# A minibinder against a Rubinisphaera ferredoxin

The starting design was a helical minibinder of 85 residues, modelled on a ferredoxin from Rubinisphaera.

Target sequence: MNRYTRLIAASQHCAITCEGSLLHAVSLGDAETTRRLRECVDVCLLCSKALARQSPFSLEIGCMCARVCDWCAERCALFSNSHLHVCTSACRDCVREWQELANSREEITL

Starting design: QSFAELLKKFGLILKDFYEIIVELAKNESDEEFLETAKENYETMAKFANSPELKEFKPYFEKMAEAAKNAKSKKEFLKEMEEMLA

Binder helix 1 lay across the target's helices, with F10, I13 and F17 gathered around target I16, and D16 forming a salt bridge with target K49. Helix 2 faced target A9, Q12 and H13, and the loop after it reached target H83 and V86. Every structure and outcome described here was computed, and none was measured.

## Helix 1 and its neighbours

The first mutant changed I to V at position 20 and F to M at position 56, and was predicted to be helpful. In helix 1, the shorter valine kept target S48 and K49 but let go of Q12 and A52. Position 56, in helix 3, had no steady target contact either way. A compact side chain may suit position 20, though neither edit was tested alone. This mutant became the current lead.

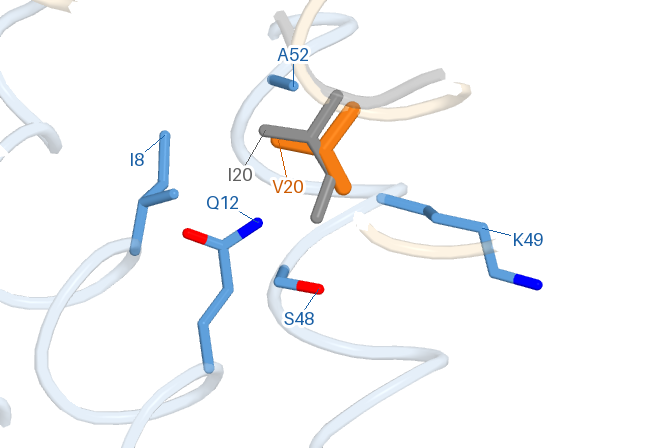
I to V at position 20 near target Q12, S48, K49 and A52, with the old side chain gray, the new one orange and the target's residues blue. Here and below, any dashes link polar atoms that lie close in one sampled model; the text follows the consensus of the predictions, so the two can differ.

Changing F to W at position 10, M to V at position 44 and L to M at position 53 was predicted to be harmful. In the binder, W10 lost target G20, V44 kept target Q12, and M53 lost target T17. Glycine leaves a shallow surface that phenylalanine may cover better than the wider tryptophan.

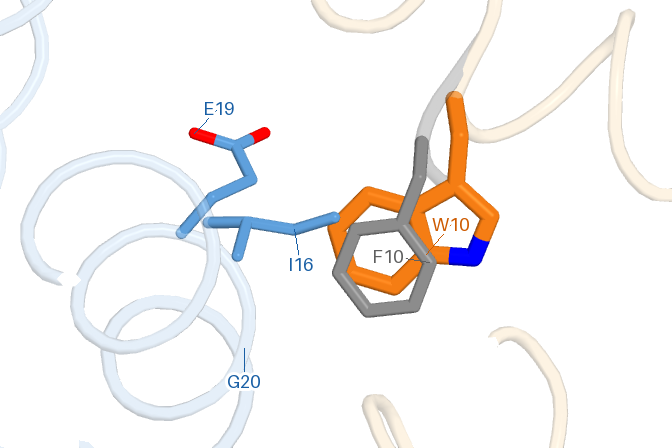
F to W at position 10, beside target I16, E19 and G20.

L to N at position 24, with T to M at position 36, was predicted to be harmless but brought no gain. Binder N24 replaced packing against target N2 and A52 with a hydrogen bond to N2, perhaps an even trade. Position 36 lost only a faint touch on target T5. Neither edit was kept.

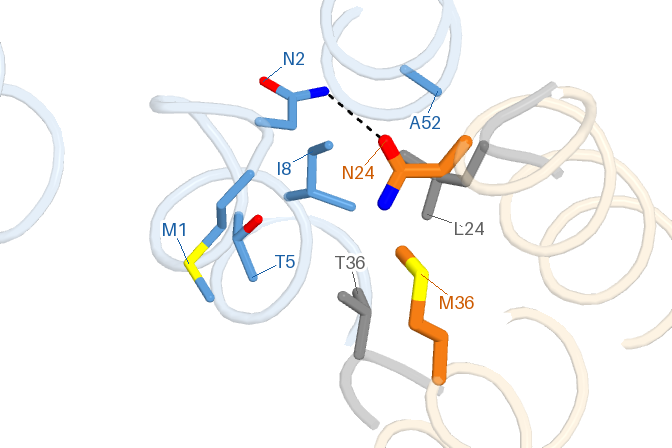
L to N at position 24 and T to M at position 36, near target N2, T5 and A52.

The prediction was harmful for K to R at position 9, F to L at position 10 and L to F at position 14. Binder R9 left target L23 for a salt bridge with E19, and F14 settled against target I16. Like tryptophan, leucine at position 10 lost target G20, a loss the new contacts may not have repaid.

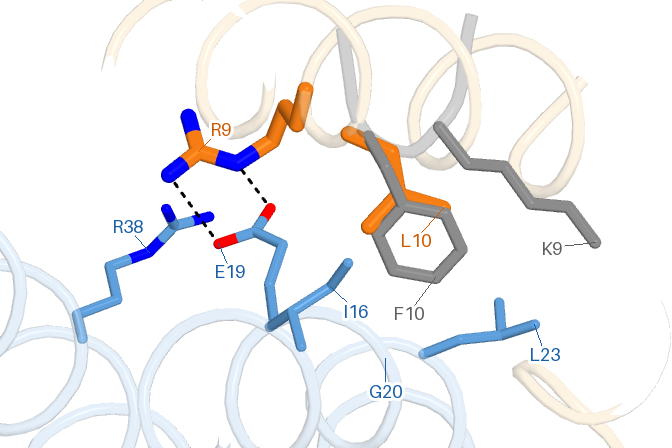
K to R at position 9 and F to L at position 10, near target I16, E19, G20 and L23.

## The edges of the interface

A mutant with N to M at position 27 and F to L at position 60 was predicted to be harmful. Both positions only grazed the target before and after. Elsewhere, some contacts formed, but binder F10 left target G20, S50 left target V86, and F47 lost its backbone hydrogen bond to target H13. The effect may have been indirect.

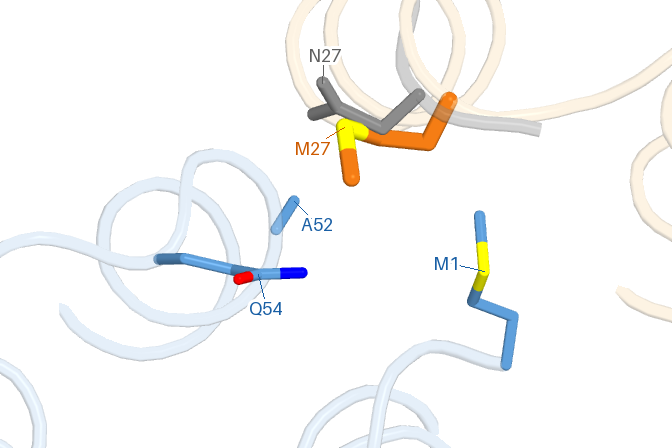
N to M at position 27, near target A52 and Q54.

L to F at position 14 and E to Q at position 28 together were predicted to be harmless, leaving the current lead in place. Binder F14 again met target I16, while Q28, in a loop, gave up the hydrogen bond to the backbone of target N2. Either both changes mattered little or they cancelled.

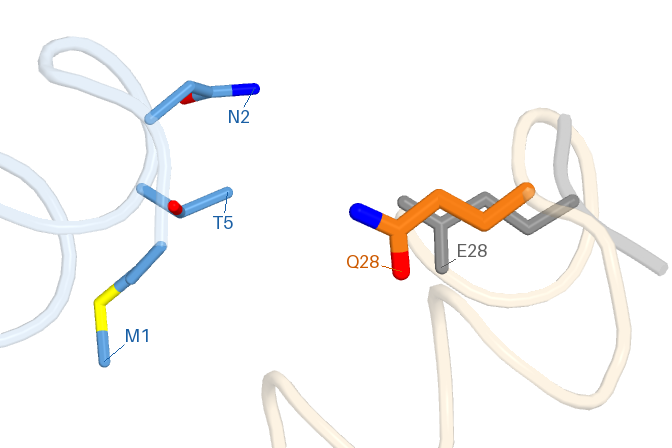
E to Q at position 28, near target M1, N2 and T5.

Pairing N to D at position 27 with P to E at position 51 was predicted to be harmful. Binder D27 stayed peripheral, and E51 only brushed target H83, against which the proline had rested. Binder K9 and F10 also lost target L23 and G20, respectively. Proline restricts the backbone and may have held this loop in shape.

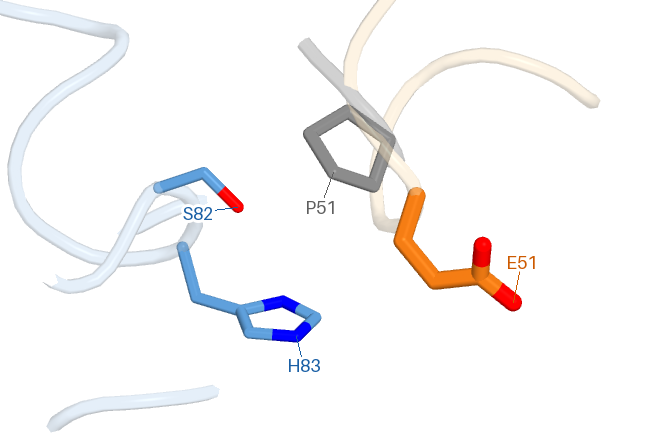
P to E at position 51, beside target S82 and H83.

P to E at position 51 returned with E to N at position 39, and the prediction was again harmful. This time E51 stayed against target H83, and position 39 still grazed target M1. The contacts did not explain the result, though a role for proline's rigidity would fit both mutants.

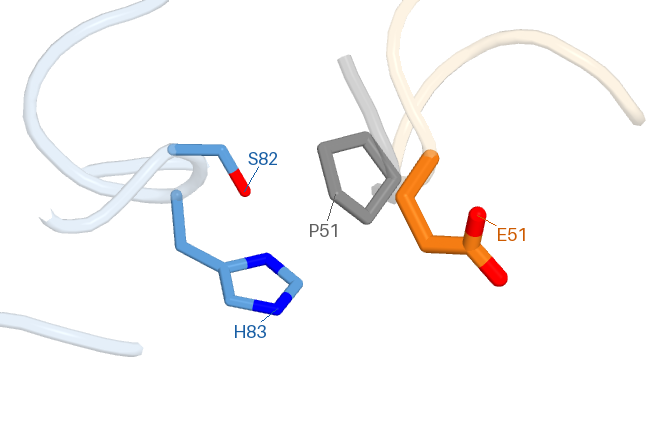
P to E at position 51 in this mutant, with target S82 and H83.

## The middle and end of helix 1

F to W at position 17, combined with V back to I at position 20, was predicted to be very harmful. Binder W17 kept target Q12 and I16, and I20 regained Q12, but K9 and F10 again lost target L23 and G20. Enlarging side chains a helical turn apart may have crowded the interface around target Q12.

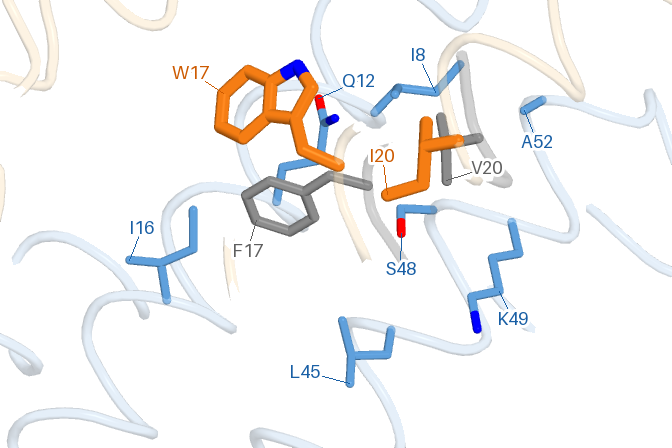
F to W at position 17 and V to I at position 20, near target Q12, I16, S48 and K49.

Harm was predicted for E to N at position 28 with F to E at position 60. Binder N28 lost the hydrogen bond to target N2, but so had Q28 without an overall cost. Suspicion therefore fell on position 60, in helix 3, where a charge replaced a ring that only skimmed target I16 and may have supported the binder's fold.

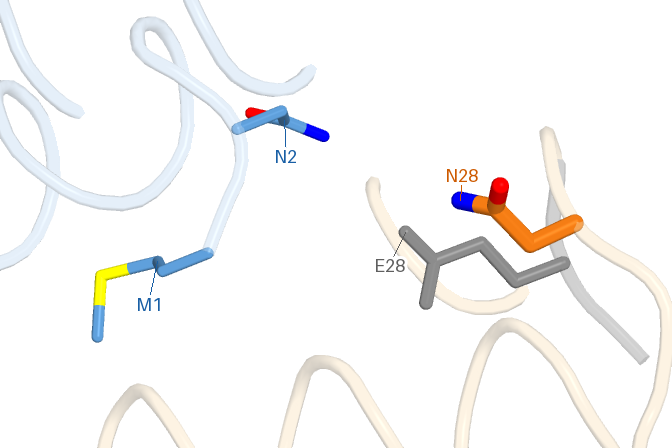
E to N at position 28, near target M1 and N2.

E to R at position 23 and F to D at position 60 made a mutant predicted to be very harmful. Binder R23 still lay against target A52 and R53, but now brought a positive charge close to that arginine. D60 had no steady target contact. Charge repulsion and loss of the ring could both have contributed.

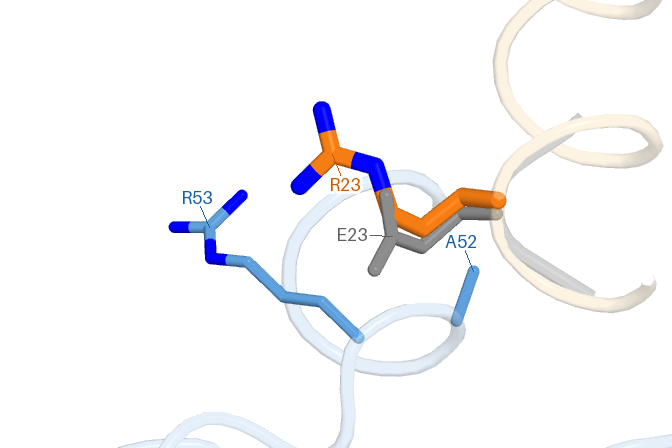
E to R at position 23, beside target A52 and R53.

Changing F to Y at position 17, N to G at position 27 and F to K at position 60 was predicted to be harmful. Binder Y17 gained a hydrogen bond to the backbone of target Q12 but lost target I16, while G27 and K60 made no steady contact. The hydroxyl may have drawn the ring off its hydrophobic partner, and glycine may have loosened helix 1.

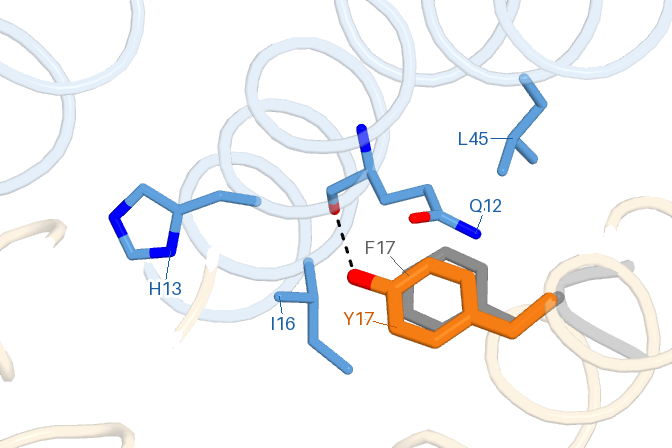
F to Y at position 17, near target Q12, H13, I16 and L45.

## The flanks of the central patch

D to E at position 16, N to E at position 40 and F to L at position 47 were jointly predicted to be helpful. Binder E16 kept target L45 and the salt bridge to K49, and its longer side chain now also lay along that lysine, a plausible gain. In helix 2, E40 exchanged a hydrogen bond to target Q12 for packing against A9. L47 stayed on target H13 without the backbone hydrogen bond, which therefore seemed dispensable. No edit could be credited alone, and all entered the current lead.

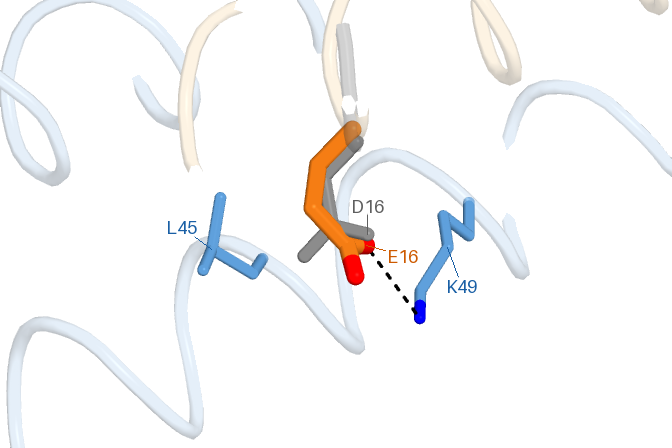
D to E at position 16, beside target L45 and K49.

Also predicted to be helpful was E to M at position 28 with E to K at position 79. Binder E28 had by then only grazed target M1 and N2, and M28 merely brushed T5. Position 79, in helix 4, had no steady contact. Elsewhere, binder F17 gained target L45, and L24 moved from target N2 to I8, so better hydrophobic packing may have been an indirect benefit. This mutant became the current lead.

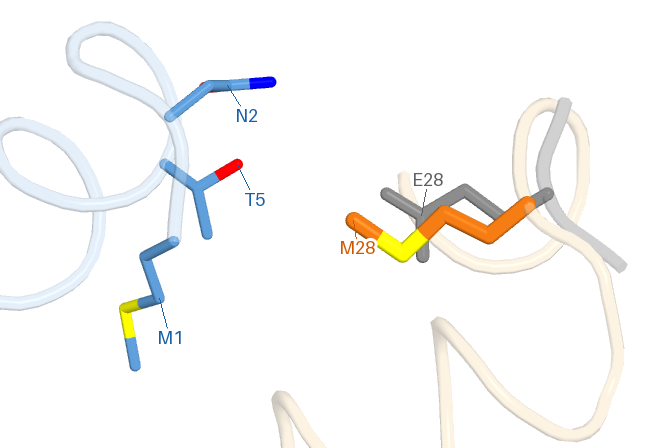
E to M at position 28, near target M1, N2 and T5.

L to Y at position 24, E to L at position 40 and M to F at position 44 were predicted to be harmful together. Binder Y24 added packing and hydrogen bonds with target Y4 and T5, L40 moved from target A9 to T5, and F44 largely withdrew from target Q12 and H13. The whole binder shifted, and F10 lost target E19 and G20. The larger rings may have gained local contacts at the expense of overall fit.

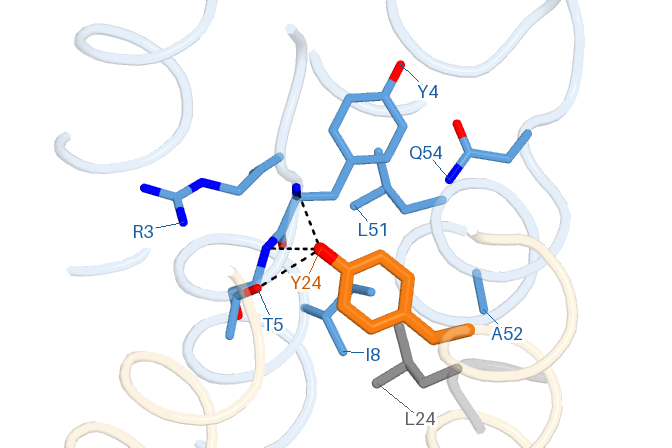
L to Y at position 24, near target Y4, T5, I8 and A52.

The prediction was very harmful for I to F at position 13, L to F at position 14 and E to L at position 52. Binder F13 additionally reached target A15 and V41, but F14 made no steady contact and F10 lost target E19 and G20. L52 gained target H24 and V86 but could not hydrogen bond to H83. Crowding in helix 1 and the missing bond were both plausible causes.

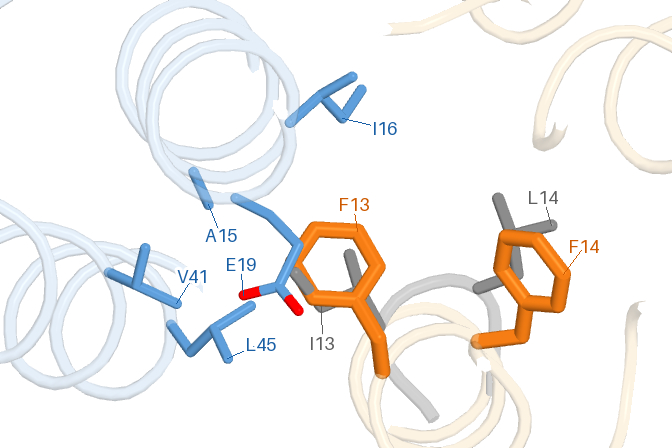
I to F at position 13 and L to F at position 14, near target A15, I16, E19, V41 and L45.

L to K at position 53, with M to L at position 56, was predicted to be harmful. Binder K53 traded packing against target I16 and T17 for a hydrogen bond to T17, while L56 reached I16. As with methionine at position 53, the loop may have missed leucine's snug cover over both residues.

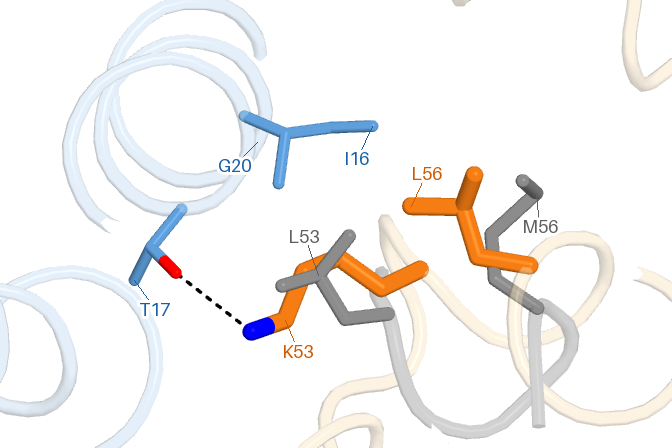
L to K at position 53 and M to L at position 56, near target I16, T17 and G20.

## What the target wants from a binder

The best design carried E16, V20, M28, E40, L47, M56 and K79. It was predicted to be far better than the start, with a confidently modelled interface.

Final design: QSFAELLKKFGLILKEFYEVIVELAKNMSDEEFLETAKEEYETMAKLANSPELKEMKPYFEKMAEAAKNAKSKKEFLKKMEEMLA

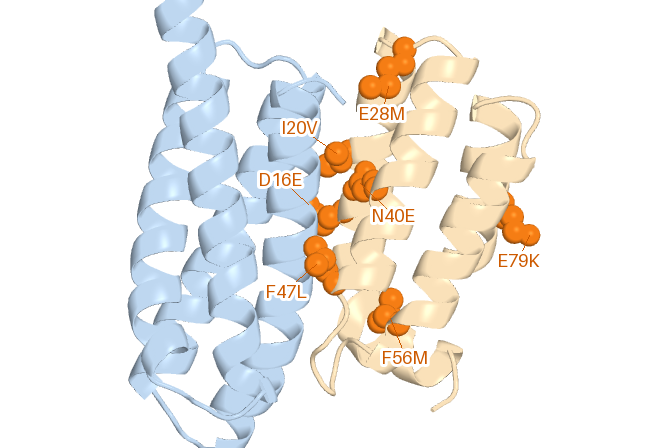
The final complex, with the target pale blue, the binder pale orange and side chains that differ from the start as orange spheres.

Because edits came in groups, each preference is an inference. The predictions favor hydrophobic cover around target I16 from binder F10, I13, F17 and L53, with F10 also reaching target G20 and a compact V20 against target S48 and K49. They favor acidic side chains at binder positions 16 and 23, facing target K49 and R53, and flexible or aliphatic ones at positions 40, 44 and 47, along target A9, Q12 and H13. In the loop, they favor a rigid P51 and a hydrogen-bonding E52 at target H83.

They disfavor bulkier side chains at binder positions 10, 13, 17 and 24, a positive charge beside target R53, and replacement of binder F60, despite its slight contact. Extra contacts tended not to pay when binder F10 lost its place against target G20.